# Fitting a helical minibinder to a Paenibacillus LytTR-type domain

The chemical problem at this site was to cover a patch of hydrophobic side chains, carried largely on β-strands, while accommodating the glutamates and arginines around it. The target was an HTH LytTR-type domain-containing protein from an unclassified Paenibacillus, and the binder had 81 residues. All structures and binding outcomes here are computer predictions, not measurements.

Target sequence: MEIIGVKIEGRTGEEADFVIFPIHSVNYISMFSIGKSAEPLPAFHTTNGSYVPIVTLRDLSVALKQFGFTYYDKSTLVNKNRIKGRKRDKGVLIVTFVDNSEIAVAGRSRYR

Starting binder: MDKEEFLRRLRKTLKEEIKSMKGLTPEDRKELNKAKKAIEKFASKSYYRFGGEISEEDFNQLAKGFVKAMKLALAMARESR

Co-folded model of the target and the binder:
Amino acid sequence: MEIIGVKIEGRTGEEADFVIFPIHSVNYISMFSIGKSAEPLPAFHTTNGSYVPIVTLRDLSVALKQFGFTYYDKSTLVNKNRIKGRKRDKGVLIVTFVDNSEIAVAGRSRYR
Amino acid sequence: MDKEEFLRRLRKTLKEEIKSMKGLTPEDRKELNKAKKAIEKFASKSYYRFGGEISEEDFNQLAKGFVKAMKLALAMARESR
């Protein structure tokens, strides 16, 4: 499944800000806010950058489970198929992805 | 619909969305038009990645997403001022 998204960082205002990426390339999804009062938006984090999805499946939460996503924090969905390793450090879980990027999360899903 | 019709309808949809928005400063309109042009260029380059002959339902979903992207661009521009 491919997703049309727009860059969160490194934006130029040109068409190159838009990306088509496969869901299986996503390491994790977090919530992103543009300002103090803006509603949070999902941010899809891949090896090549972080994107806000433009066109998504109608039932995204069900589709994400099918692709290996589960909650590892209240606001963080982790793709288990992209995990390279896990370790605990001072009560947080450090997840390393296949591209060697890392996040710190509370642990296995208690949220959902 | 084919590529020409898809782009024609997309341009119209984005233009109408900008016209419907309230409280826009001249700088806001500049940002929206810049985003509109970027979206149109991306959509033109990517048409066949959308599956070719676009159905009405697929157009509605794509257009809705591009409207969201245009509004996101404005929100980010406003926050950086």

The starting binder met the target with two helices. Helix 2 lay across the target's Ile4, Phe18 and Ile20 and formed salt bridges with its Glu2 and Glu15, while helix 3 ran past the target's Ile54, Val52 and Ile34. A script chose the swaps, and each candidate was built on and compared with the incumbent, the best design up to that point. Swapped residues always belong to the binder.

## Helix 3 along the target's strands

Following Leu72Tyr, the complex was predicted to be about as stable as before. Leucine had touched the target's Ile34 and Val52; tyrosine kept Val52 and exchanged Ile34 for Leu41, while the binder's Phe66 lost contact with the target's Phe18. The ring seemed to redistribute the packing without improving it, and the starting design remained the incumbent.

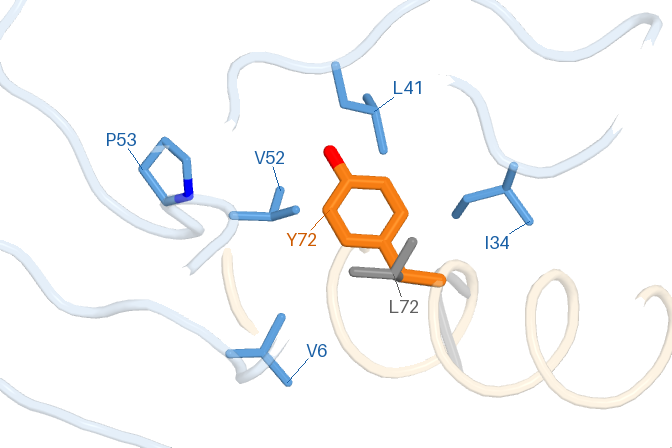
Leu72Tyr beside the target's Ile34, Leu41 and Val52, with the old side chain gray, the new one orange and the target's residues blue. Each close-up shows one of several predicted models, with close polar atoms joined by dashes; a bond that most other predictions lack is treated as absent in the text.

When Leu62Thr was introduced, the computed verdict for binding was no real change. Leucine had only grazed the target's Ile4 and Val55, and the smaller, more polar threonine grazed Val55 alone. There was probably little packing to lose, and the swap was not kept.

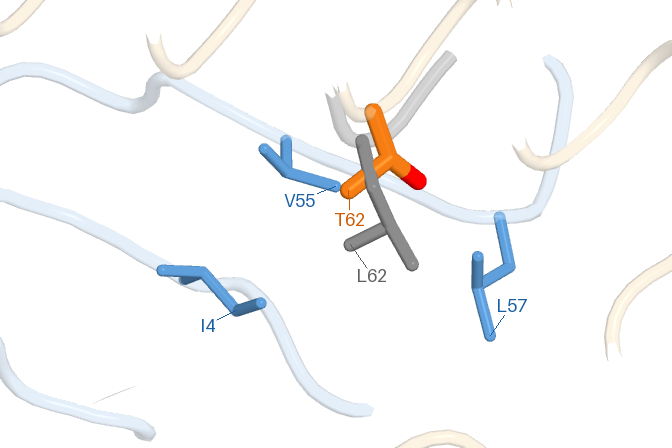
Leu62Thr near the target's Ile4, Val55 and Leu57.

The predicted effect of Glu79Lys on binding was essentially null. Glutamate had rested against the target's loop residues Ile34 and Gly35. Lysine stayed on Ile34 and hydrogen-bonded to its backbone, but left Gly35. Since reversing the charge mattered so little, neither charge appeared important here, and the incumbent stood.

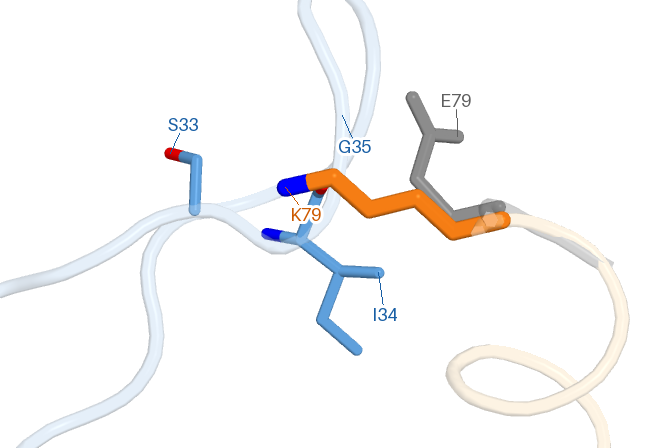
Leu-free loop residues Ser33, Ile34 and Gly35 of the target, shown with Glu79Lys.

## Helices 2 and 3 between Ile20 and Arg11

The binder bearing Glu40Met, Phe42Asn and Met76Tyr fell far below the incumbent in predicted binding. It could not be placed reliably on the target, so its contacts were unknown. Previously, Glu40 had made no lasting contact, Met76 had touched the target's Arg11 and Ile34, and Phe42 had covered the target's Ile4, Glu15, Phe18 and Ile20. Putting a small polar amide on that largely hydrophobic surface was a plausible cause, though the three swaps could not be separated.

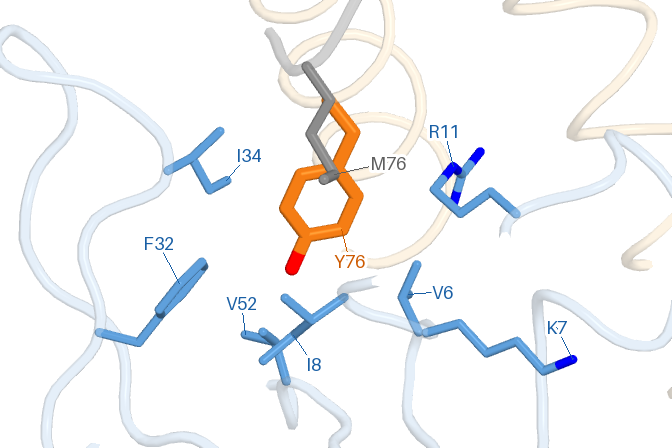
Met76Tyr with the target's Ile8, Arg11, Phe32 and Ile34.

The next candidate combined Arg49His, Phe66Asn and Glu79Ser, and its modelled binding was greatly diminished. Again no trustworthy arrangement of the complex emerged. In the incumbent, Arg49 paired with the target's Glu2 and lay on Ile20, Phe66 touched Phe18, and Glu79 touched the Ile34 loop. Histidine is shorter than arginine and mostly uncharged, and asparagine is a poor partner for an aromatic ring, so either swap might have contributed. None was kept.

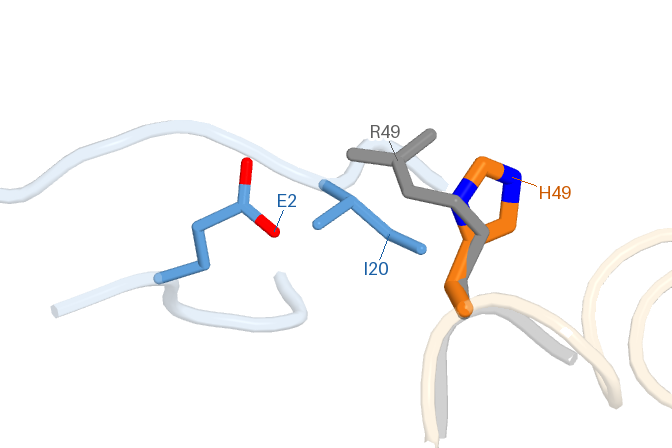
Arg49His, laid onto the earlier design's pose, beside the target's Glu2 and Ile20.

Against the target, the Met76Phe form was predicted to perform better than the incumbent. Phenylalanine preserved methionine's contacts with the target's Arg11 and Ile34 and also reached Phe32, although the binder's Leu72 no longer touched Ile34. A broad, rigid ring likely filled the space among these side chains better than a flexible thioether did. This candidate became the incumbent, and Phe76 was carried forward.

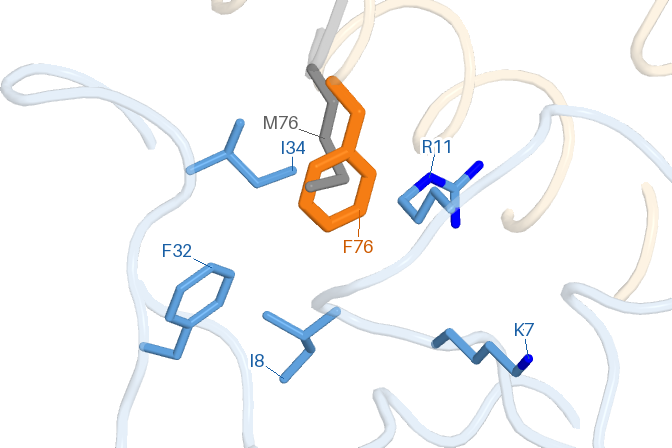
Met76Phe among the target's Arg11, Phe32 and Ile34.

Following Phe42Val, the modelled complex was far less stable. In this incumbent, phenylalanine spanned the target's Ile4, Phe18 and Ile20, whereas valine reached only Phe18. The binder's Ala38 gained contact with Phe18, but Phe66 lost it, and the hydrogen bonds from the binder's Lys34 and Lys68 to the backbone of the target's Thr12 and Pro53 disappeared. Hydrophobicity alone was apparently insufficient: position 42 seemed to need a large ring to bridge the patch and seat both helices. Phe42 stayed.

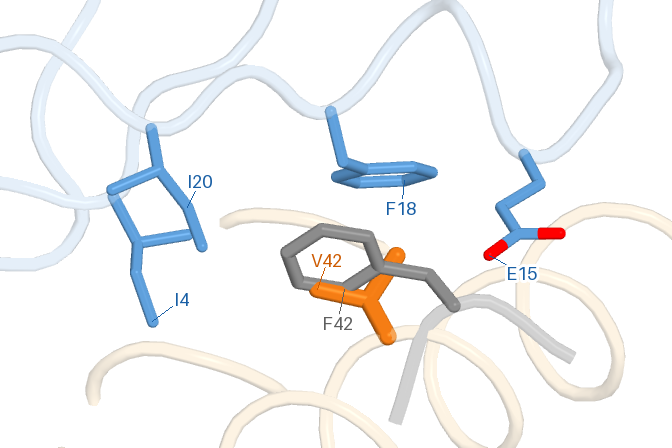
Phe42Val over the target's Ile4, Phe18 and Ile20.

## The surface around Val52, Ile54 and Phe18

With Leu72Ile introduced, the prediction for binding was little changed. Leucine now touched only the target's Val52, and isoleucine added Val6 and Leu41. As with tyrosine earlier, different neighbors brought no clear benefit, suggesting that this position accepted several sizeable hydrophobic shapes. Leu72 was retained.

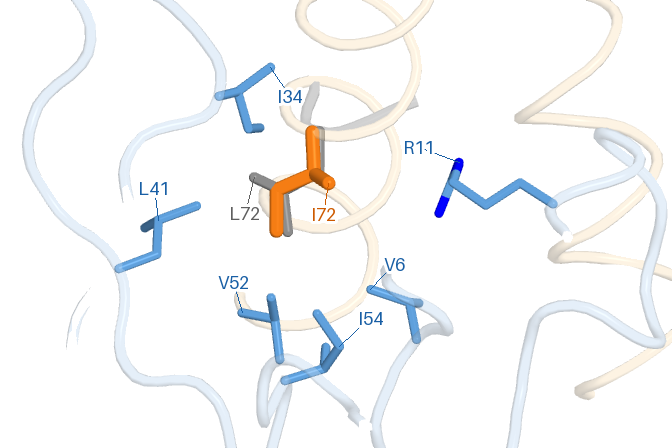
Leu72Ile near the target's Val6, Leu41 and Val52.

The joint effect of Lys41Asp, Phe50Ala and Ala69Tyr on predicted binding was unfavorable. Aspartate replaced a salt bridge to the target's Glu15 with a nearby like charge, and alanine gave up Phe50's contact with the target's Ile4. Tyr69 kept alanine's contact with the target's Phe18 but traded Ile54 for Val6. Elsewhere, the binder's Leu72 moved from Val52 to Leu41, and its Lys45 settled against Glu15. Repulsion, lost packing and added bulk were all possible costs, with none isolated, and the candidate was dropped.

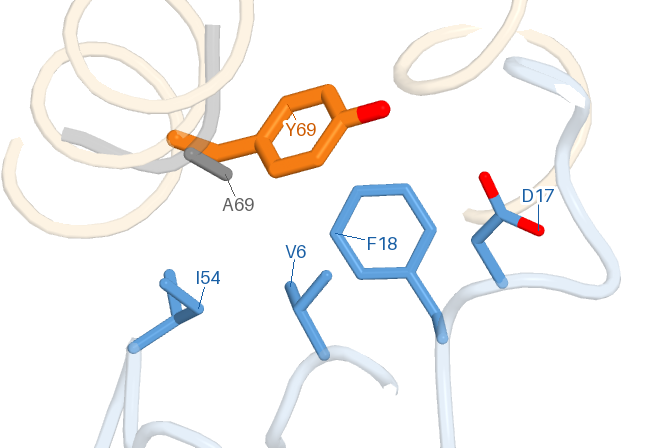
Ala69Tyr with the target's Val6, Phe18 and Ile54.

The binder bearing Ser46Ala, Leu72Ser and Ala75Pro was predicted to underperform the incumbent by a wide margin. Position 46 skimmed the target's Ile20 both before and after. Serine abandoned Leu72's packing on the target's Val52 and only brushed Arg11 and Ile34. Proline still touched Ile34, as alanine had, but it lacks the amide hydrogen that a helix needs. The binder's Lys68 also lost its hydrogen bond to Pro53, and Glu79 left Gly35. A distorted helix 3, the loss of a hydrophobic side chain, or both could explain the result. The incumbent was unchanged.

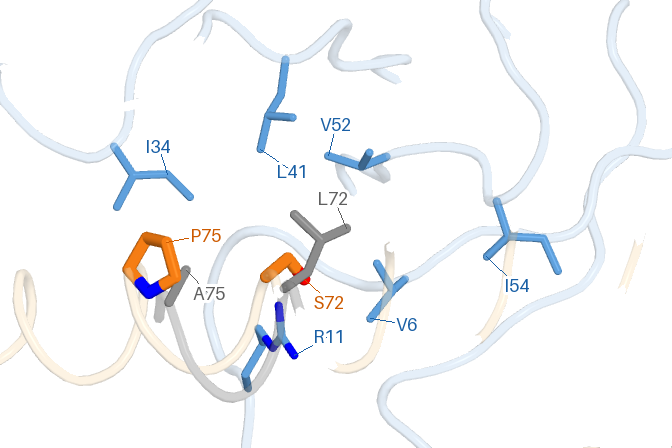
Leu72Ser and Ala75Pro near the target's Arg11, Ile34 and Val52.

Phe66Glu, Leu72Ala and Glu79His were examined together, and predicted binding was severely diminished. No dependable docking was found. Phe66 had lain against the target's Phe18 and Ile54, Leu72 against Val52, and Glu79 against Ile34 and Gly35. A carboxylate facing hydrophobic residues and a truncated side chain at 72 may together have stripped helix 3 of too much nonpolar surface, but their shares were unknown. These swaps were discarded.

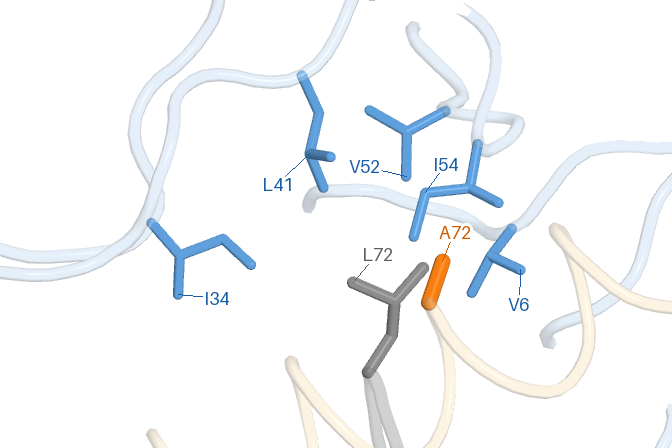
Leu72Ala facing the target's Leu41, Val52 and Ile54.

Against the target, the form with Asp58Val, Lys68Phe and Ala75Met performed on a par with the incumbent in the predictions. Neither residue at 58 held a contact, and methionine at 75 touched the target's Ile34 just as alanine had. Phe68 gave up lysine's hydrogen bond to the backbone of the target's Pro53, kept Ile54 and added Leu41 and Val52. The new packing may have offset the lost bond, but the set was not adopted.

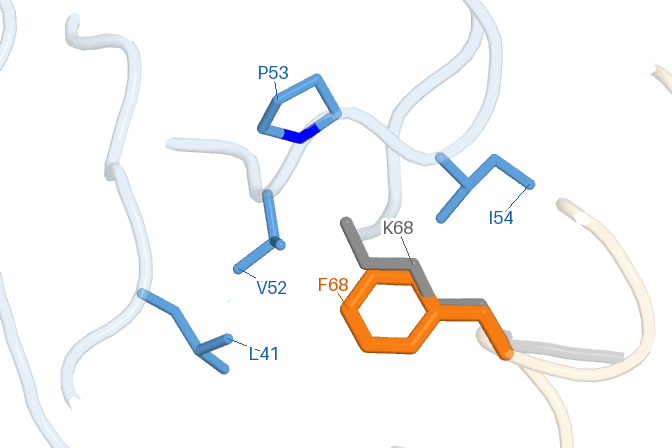
Lys68Phe beside the target's Leu41, Val52, Pro53 and Ile54.

Following Phe66Val, the complex was computed to be about equally stable. Valine kept neither of the ring's contacts with the target's Phe18 and Ile54. The binder's Phe50 also left Ile4, and its Leu62 left Val55. The contacts did not explain why this cost so little. The ring was evidently dispensable in this design, which weakened the case for blaming its loss alone in the asparagine and glutamate candidates, although polarity at 66 remained untested by itself. The incumbent kept Phe66.

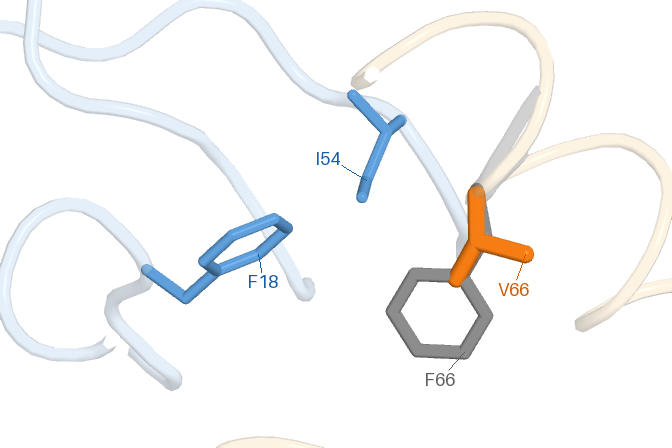
Phe66Val opposite the target's Phe18 and Ile54.

## From the Gly13 loop across to Pro53

When Lys34Arg was introduced, the modelled verdict for binding was no appreciable change. Both side chains hydrogen-bonded to the backbone of the target's Thr12 and lay against Gly13, and arginine added a salt bridge with Glu14. Ion pairs at an interface's edge compete with water, which may be why this one earned so little. Lys34 stayed.

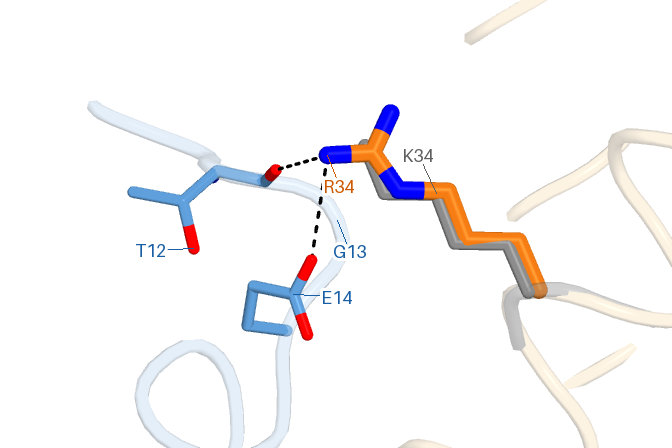
Lys34Arg beside the target's Thr12, Gly13 and Glu14.

The combined effect of Ala69Gly, Ala73Leu and Glu79Ala on predicted binding was favorable. Ala73 had only skimmed the target's Arg11, whereas leucine packed against Phe18. Glycine reduced position 69 from firm contact with the target's Phe18 and Ile54 to light touches on those two and Val6. Ala79 left Gly35 and merely grazed Ile34. The binder also lost Lys34's bond to Thr12, Leu62's contact with Val55 and Phe66's with Phe18. Gly69 may have made room for Leu73, one helical turn away, to take over Phe18, but no swap could be credited alone. All three were carried forward in the new incumbent.

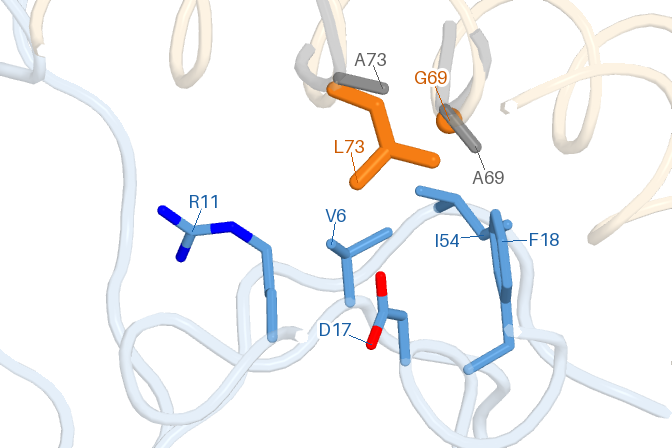
Ala69Gly and Ala73Leu around the target's Val6, Arg11, Phe18 and Ile54.

The binder bearing Lys68Leu was predicted to perform much like the incumbent. Leucine kept lysine's contact with the target's Ile54 but could not hydrogen-bond to Pro53, and the binder's Leu62 regained Val55. Together with the earlier phenylalanine, this suggested that the hydrogen bond was optional when a hydrophobic side chain still covered Ile54. The swap was not kept.

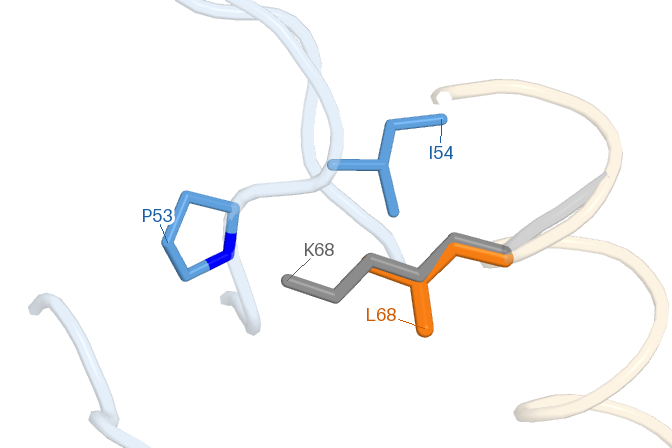
Lys68Leu next to the target's Pro53 and Ile54.

Lys34Arg, Phe42Tyr and Phe50Tyr were examined as a set, and modelled binding was diminished. Arginine touched the target's Gly13, as lysine did. Tyr42 retained the target's Ile4, Glu15 and Phe18 but lost Ile20. Tyr50 only brushed Ile4, where phenylalanine had packed against both Ile4 and Leu57, while the binder's Leu62 picked up Val55. Because Lys34Arg had been neutral on the previous incumbent, suspicion fell on one or both tyrosines, whose hydroxyls may have suited these nonpolar surroundings poorly. The incumbent stood.

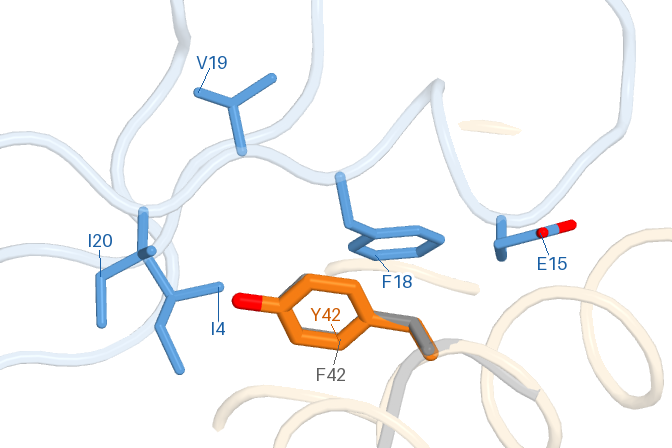
Phe42Tyr over the target's Ile4, Glu15, Phe18 and Ile20.

## The assembled interface

The best design overall carried Met76Phe together with Ala69Gly, Ala73Leu and Glu79Ala. It was predicted to bind far better than the starting design, and its interface was modelled with confidence.

Final binder: MDKEEFLRRLRKTLKEEIKSMKGLTPEDRKELNKAKKAIEKFASKSYYRFGGEISEEDFNQLAKGFVKGMKLLLAFARASR

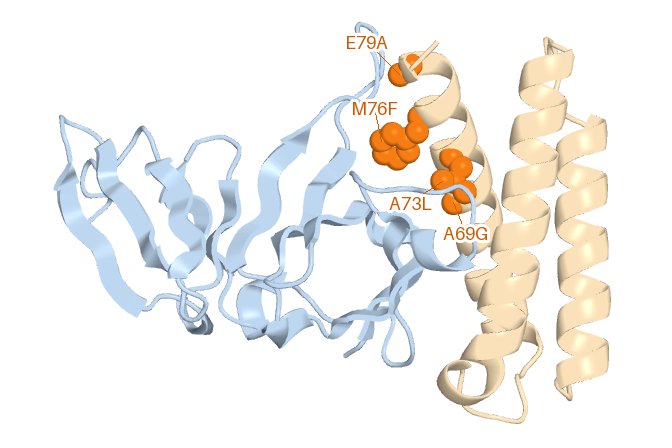
The whole final complex, with the target pale blue, the binder pale orange and the side chains that differ from the start as orange spheres.

The predictions favored a hydrophobic interface with phenylalanine at two binder positions: 42, spanning the target's Ile4, Phe18 and Ile20, and 76, against its Arg11, Phe32 and Ile34. Both were supported by single swaps. Leu73 on the target's Phe18 was favored as a package with Gly69 and Ala79. Less direct evidence supported Phe50 on Ile4 and Leu57, a sizeable hydrophobic residue at 72 against Val52, and positive side chains at 41 and 49 facing the target's Glu15 and Glu2. Binder positions 34, 62, 66, 68 and 79 each tolerated at least one single swap, and added hydrogen bonds or salt bridges at the rim brought no clear predicted gain.

The clearest thing to avoid was shrinking Phe42. From combined swaps only, the predictions also cautioned against polar groups at 42, 50 and 66, small residues at 50 and 72, a bulky ring at 69, a negative charge beside the target's Glu15, and proline within helix 3.